Mutating a minibinder against a DUF4926 domain-containing protein

The target was a DUF4926 domain-containing protein from Sphingobacteriia, and the sequence used may represent just one domain. Its binding site was a mostly helical surface with both nonpolar and charged side chains.

Target sequence: MDELVDKVVMVHPNLTQDPANRQGQTGSITNVVHENDEVFVRFDDNNIGLYSSDALFLLKPASLILESLRSAIYGIDYLDSKDIVGILDVYALQASGQIKEALKLAIRNETVRIASIVFVDDWIDRGYTDEQDRGQSPNIGR

Starting 65-residue minibinder: MSKKKEEFLKIFLKFYKKEAKKAKNKSDESKLKKLVLVAIAFVDGEIDVEKFKKKFNKFVKKSNQ

A model of the two together, with the target as the first chain:
Amino acid sequence: MDELVDKVVMVHPNLTQDPANRQGQTGSITNVVHENDEVFVRFDDNNIGLYSSDALFLLKPASLILESLRSAIYGIDYLDSKDIVGILDVYALQASGQIKEALKLAIRNETVRIASIVFVDDWIDRGYTDEQDRGQSPNIGR
Amino acid sequence: MSKKKEEFLKIFLKFYKKEAKKAKNKSDESKLKKLVLVAIAFVDGEIDVEKFKKKFNKFVKKSNQ
């Protein structure tokens, strides 16, 4: 079974062409056709949209969110308390299973977004698994 | 991630939010950033609870001055 199936994602809020018109909405992946770069997403109304993997966001593994925060504290002079609160709020929401809320919060602040979410295509390229939460050096987003 | 570590971070976040509202300058902000790093190190298992308590108590004493 594909590890992406059942993961909660958000359609990129600035997507210019989306026949399903779901920009900024969250849904769950139901199927992935890797050879065609096709990701099928079911939304709350049970309608399905079709997206390329670079049109979708998902949360980083929890350990990588904390590593991103550590790296940001060392590397970003302009990092302020709102950024830190936002990243920790996203982490806390993810930890409590509120994945849709975490994604919606994460996109409100660019620093929080970079620290806490990735494009689905980046997730595929890096080969993230549950085991990667336990020691993977973080990729601090794009 | 263990549930105990996640519960710790929720409690720490409540404390951090309150202290961040009190911060008046970059020195205050730098001290808060260092405390966040200490909290992460504790969650990651790099320091034990006693070392965390020592650093946390040091922060609290300085904040009350």

The binder's first helix lay along target residues I84, V85, L88, D89, Y91 and A95, while its second met L66, L69, R70, I73, Y74, L79 and I84. All structures and binding outcomes here were computed, not measured. Each round mutated the parent, meaning the best design so far, and was judged against it.

In round 1, the predicted outcome for Y16F, in the binder's first helix, was a gain in binding. Both rings rested against target I84 and V85, so the contacts alone did not explain it. Removing the hydroxyl may have suited this nonpolar patch, since burying a polar group without a partner is costly. F16 was carried forward.

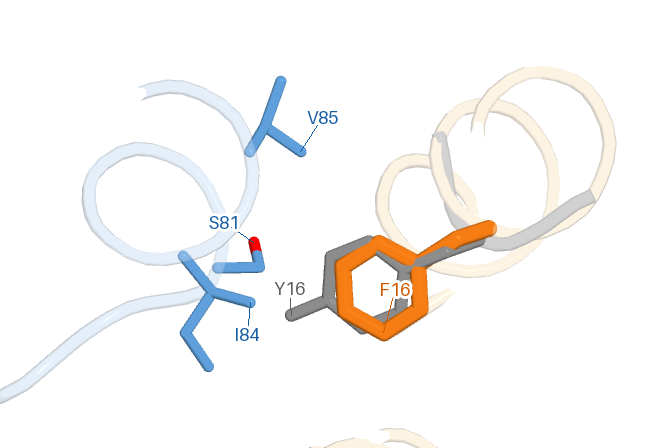
Y16F is shown beside target S81, I84 and V85, with the old side chain gray, the new one orange and the target's residues blue. In every panel, a dashed line is a polar contact in that particular model; some don't hold up in repeat predictions, and the text doesn't count them.

In round 2, the F16Y and K33M variant had far lower predicted affinity than the parent, and could not be placed reliably on the target. Binder K33, in the second helix, had lain against target I73 and L79 and hydrogen-bonded to the L79 backbone. Because F16Y merely restored the starting residue, K33M was the likelier cause, perhaps through loss of the lysine's amino group.

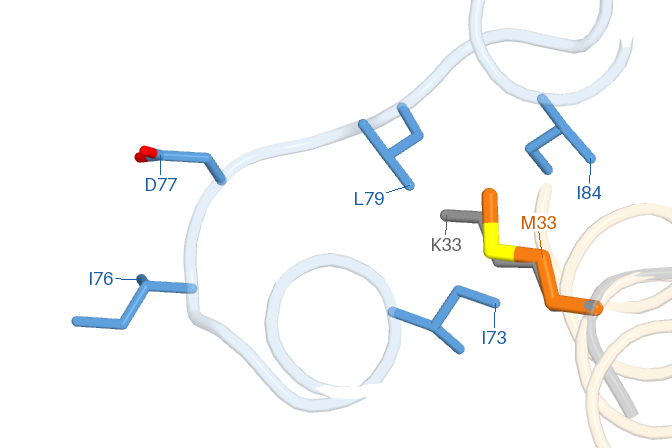
K33M is shown with target I73, I76, D77, L79 and I84.

Round 3 introduced L37V in the second helix, and modelled binding declined. Leucine had reached target R70, I73 and Y74, whereas valine kept only I73 and Y74. The shorter side chain probably could not span the patch; even a charged residue such as arginine has a hydrocarbon stem worth covering.

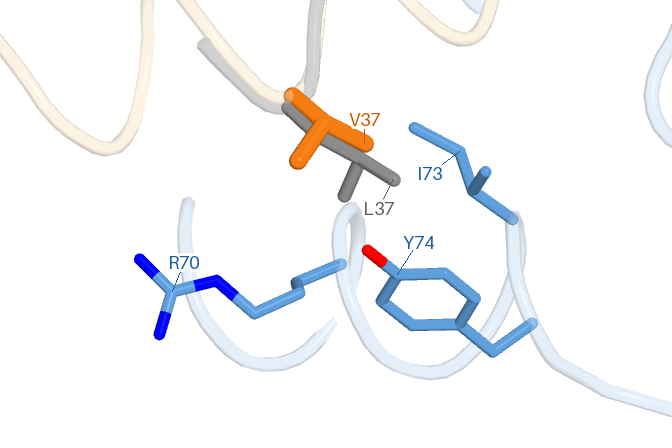
L37V is shown with target R70, I73 and Y74.

For L13K in round 4, the computed outcome was a large loss, with no dependable bound arrangement. Binder L13, in the first helix, had sat against target L88. Lysine presumably brought a charge into a spot that favored leucine against leucine.

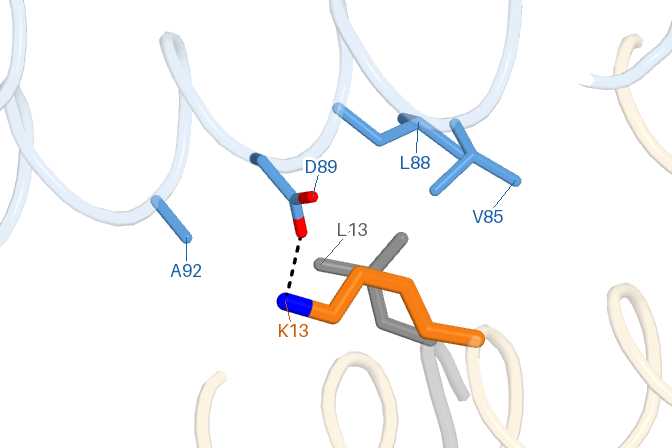
L13K is shown with target V85, L88, D89 and A92.

With K33Y and D44R in round 5, expected affinity was far lower, and the binder's placement became uncertain. The parent's D44, in the second helix, had formed a salt bridge with target R70, which an arginine might instead repel. Tyrosine also put a bulky ring where binder K33 had met target I73 and L79. Either change could have been responsible.

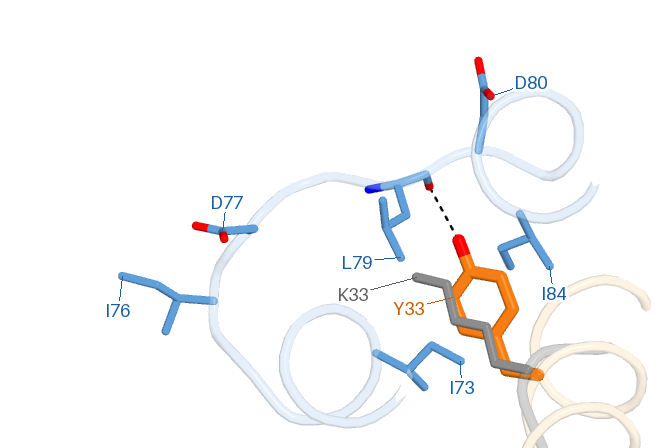
K33Y is shown with target I73, I76, D77, L79, D80 and I84.

Round 6 made two first-helix mutations, E6A and F12G, and predicted binding fell sharply. No trustworthy complex emerged. Binder E6 had contacted target A95, while F12 had only grazed target L88. Glycine may have destabilized the helix or hollowed out the binder's own core, but its effect was not isolated.

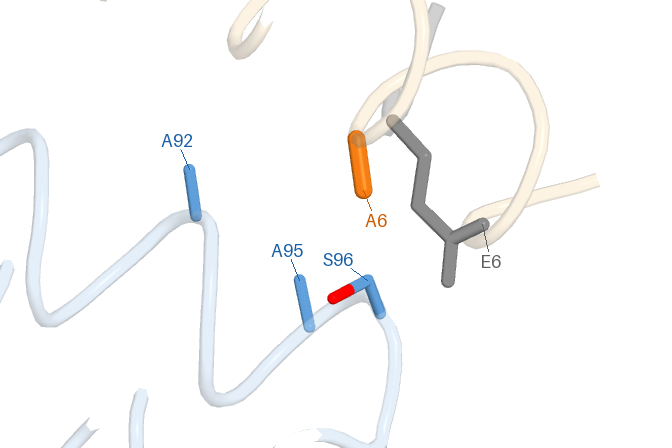
E6A is shown with target A92, A95 and S96.

The modelled outcome of K17R with L37V, in round 7, was a loss. In the first helix, arginine preserved the lysine's contact with target V85 and its salt bridge to D89, while valine again fell short of target R70. L37V had already lost on its own, and K17R did not rescue it.

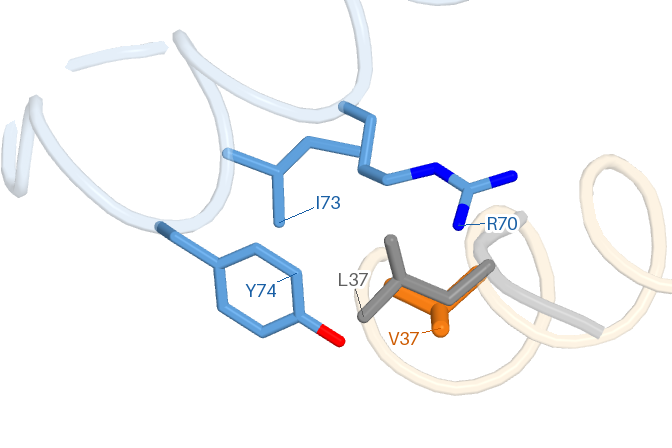
L37V is shown beside target R70, I73 and Y74.

In round 8, the K4E and D44Q variant had higher predicted affinity than the parent. Binder position 4, in the first helix, had no lasting target contact before or after. At position 44, the salt bridge to target R70 gave way to a hydrogen bond with the S63 backbone and contact with L66. The longer, neutral glutamine may have fitted better, though an indirect contribution from K4E could not be excluded. Both mutations entered the parent.

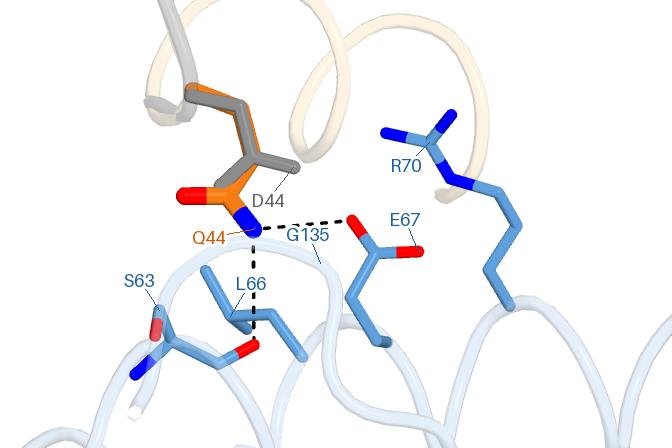
D44Q is shown with target S63, L66, E67 and R70.

Round 9 brought L37I, and computed binding was essentially unchanged. Isoleucine reached target R70, I73 and Y74 just as leucine had. Since isoleucine branches near the backbone as valine does, this suggested that valine's problem had been size rather than branching. The parent kept L37.

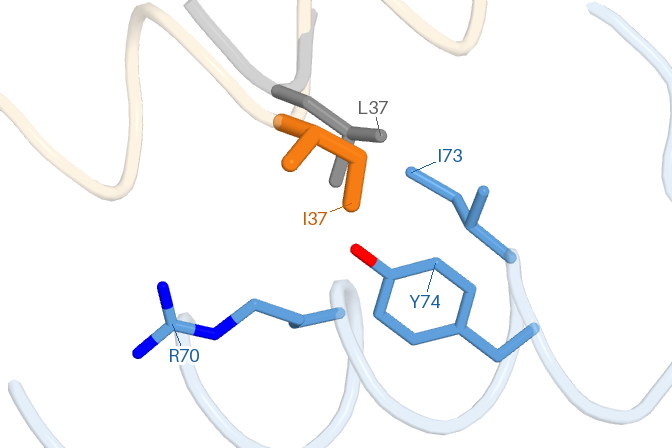
L37I is shown with target R70, I73 and Y74.

For L37F with I40M in round 10, the predicted outcome was a large loss, leaving no reliable binding mode. Binder L37 and I40, a turn apart in the second helix, had together covered target L66, L69, R70, I73 and Y74. The larger ring may have crowded this surface, or flexible methionine may have filled it less well.

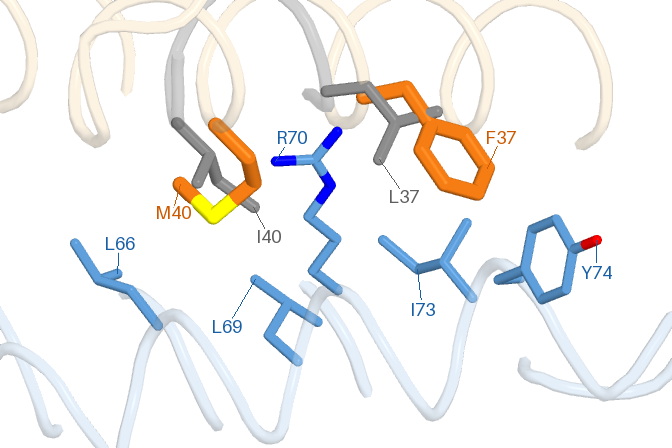
L37F and I40M are shown with target L66, L69, R70, I73 and Y74.

With K17E and E29M in round 11, modelled affinity was higher. Binder E17 stayed against target V85 but lacked the salt bridge to D89. In the second helix, E29 had brushed target D80, whereas M29 made no persistent contact. Elsewhere, binder F16 gained contact with target S81, K33 with I84 and V43 with Y91, while binder V36 lost target L69. The mutated residues' own contacts did not explain the gain, which may have come from a small shift in how the helices sat. Both mutations were kept.

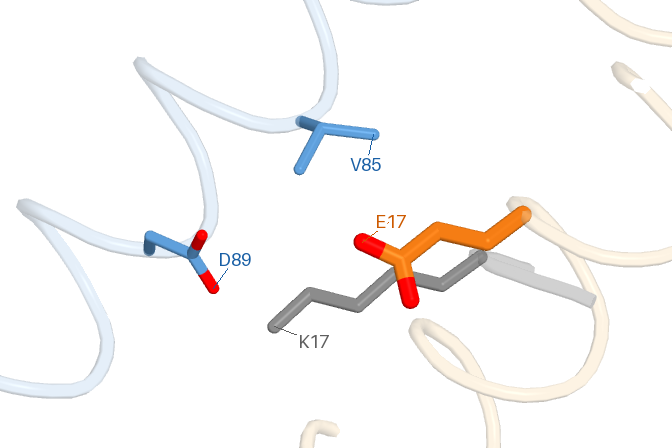
K17E is shown with target V85 and D89.

Round 12 introduced F16M and E17N, and predicted binding declined. Binder F16 had pressed against target S81, I84 and V85, but methionine only skimmed the latter two, and asparagine kept little of the glutamate's contact with V85. Contacts gained from binder M29 to target D80 and from V36 to L69 apparently did not compensate. Thinner coverage around V85 was a plausible cause, and both mutations contributed to that thinning.

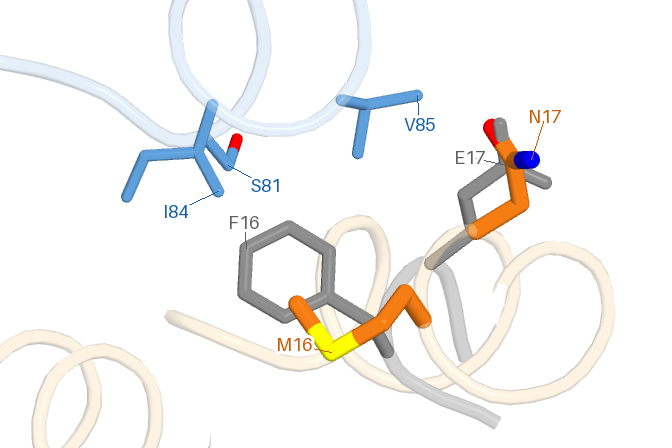
F16M and E17N are shown with target S81, I84 and V85.

The computed outcome for L9K with K33V, in round 13, was a large loss, and the binder could not be positioned with confidence. Binder L9, in the first helix, had leaned on target Y91, and K33 had stretched across target I73, L79 and I84. A charge at the former position or a short side chain at the latter could each have done harm.

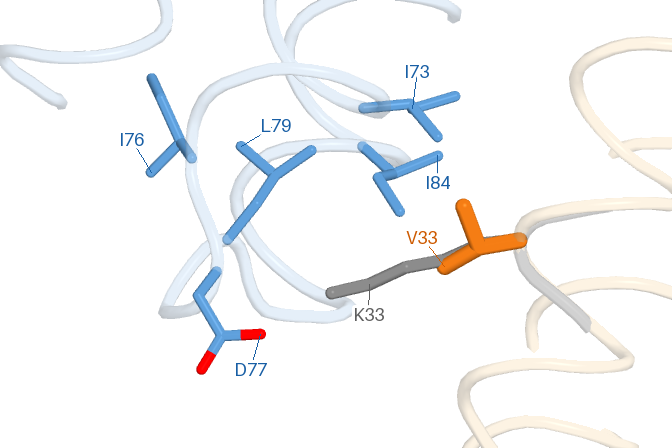
K33V is shown with target I73, I76, D77, L79 and I84, with the variant laid onto the parent's pose.

In round 14, K33L alone gave far lower predicted affinity. Leucine retained target I84 but lost I73, L79 and the hydrogen bond to the L79 backbone; elsewhere, binder E6 gained contact with target S96. This single mutation showed that position 33 mattered in its own right. Taken with the methionine, tyrosine and valine variants, it suggested that the site favored lysine's combination of a long, slender stem and a charged tip.

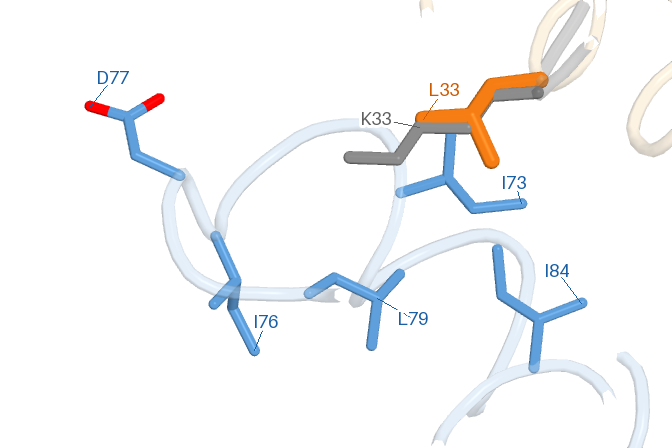
K33L is shown with target I73, I76, D77, L79 and I84.

Round 15 made the second-helix mutations M29Y and V43L, and modelled binding improved. Where methionine had found no regular partner, Y29 lay against target D80 and S81 and hydrogen-bonded to the backbone of L79, D80 and S81. Binder L43 kept valine's contacts with target L66 and Y91, and binder L9 gained target A92. K33 lost its hydrogen bond to the target backbone, so that bond was dispensable in this setting. Tyrosine's new contacts offered the more obvious explanation, but neither mutation was tested alone. Both were carried forward.

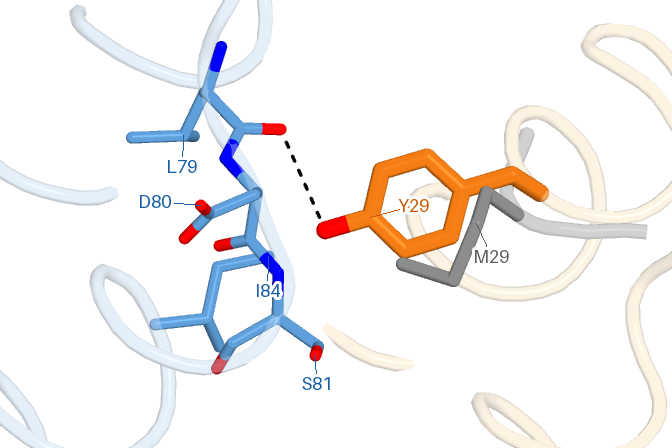
M29Y is shown with target L79, D80, S81 and I84.

For S30D in round 16, the predicted outcome was a wash. Neither side chain at this second-helix position consistently reached the target, which probably explained the indifference to added charge. The parent kept S30.

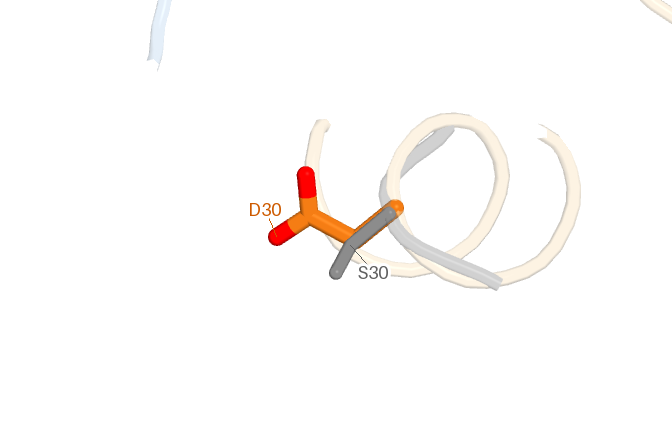
S30D is shown with no target residue near enough to draw.

With E6L and F12E in round 17, expected affinity was far lower, and no convincing bound structure resulted. Binder E6 and F12 had made only glancing contact with target S96 and L88, respectively, so lost contacts explained little. As in round 6, removing F12 may have disturbed the binder's fold, though position 6 had again changed with it.

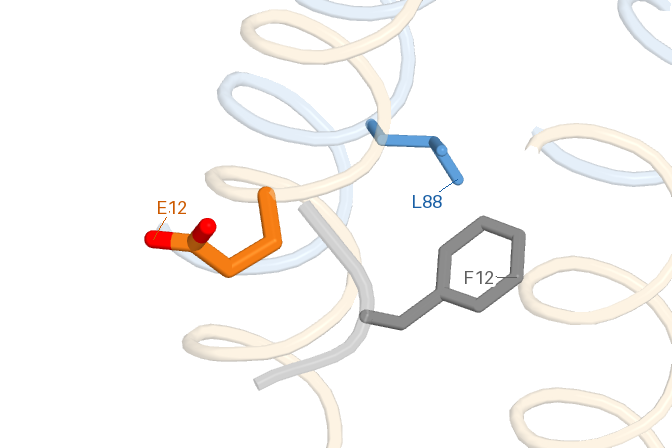
F12E is shown with target L88, with the variant laid onto the parent's pose.

Round 18 introduced E6V and L13V, and computed binding stayed about the same. Binder V6 settled against target A95 and S96, V13 kept leucine's contacts with V85 and L88, and F12 engaged L88 more fully. A backbone hydrogen bond between binder M1 and target A95 disappeared, perhaps offsetting the added contacts. The tolerance of valine at position 6 also pointed toward F12 in the earlier paired losses. Neither mutation was kept.

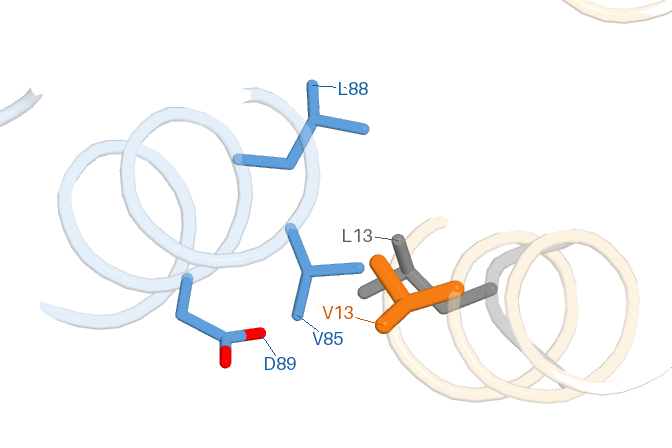
L13V is shown with target V85, L88 and D89.

The best design overall came from round 15 and was predicted to bind far better than the start, with a confidently modelled interface. Relative to the starting sequence, it carried K4E, Y16F, K17E, E29Y, V43L and D44Q.

Final sequence: MSKEKEEFLKIFLKFFEKEAKKAKNKSDYSKLKKLVLVAIAFLQGEIDVEKFKKKFNKFVKKSNQ

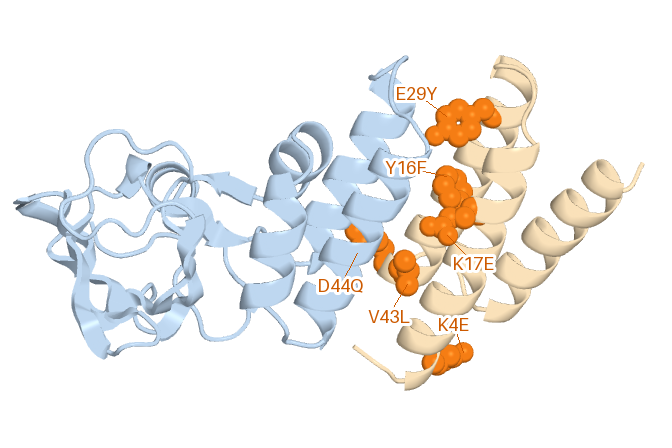
The final complex is shown with the target pale blue, the binder pale orange and the side chains that differ from the start as orange spheres.

Against this target, the predictions favored a largely nonpolar face spread over two helices, with polar contacts at its ends. On the binder's first helix, that meant leucine at 9 against target Y91 and A92, an aliphatic residue at 13 against V85 and L88, and phenylalanine at 16 against S81, I84 and V85. On the second, aliphatic side chains at 36, 37, 40 and 43 covered the surface around target L66 and I73, with leucine or isoleucine at 37 to reach R70, and lysine was preferred at 33. Tyrosine at 29 and glutamine at 44 hydrogen-bonded to the target backbone, although each arrived with a second mutation. The starting salt bridges from binder positions 17 and 44 could be given up, while that from binder E46 to target R70 remained.

The predictions argued most directly against replacing binder K33, putting lysine at 13 or shortening 37 to valine. On the weaker evidence of paired mutations, they also discouraged removing the rings at 12 and 16, placing positive charge at 9 or 44, and combining phenylalanine at 37 with methionine at 40.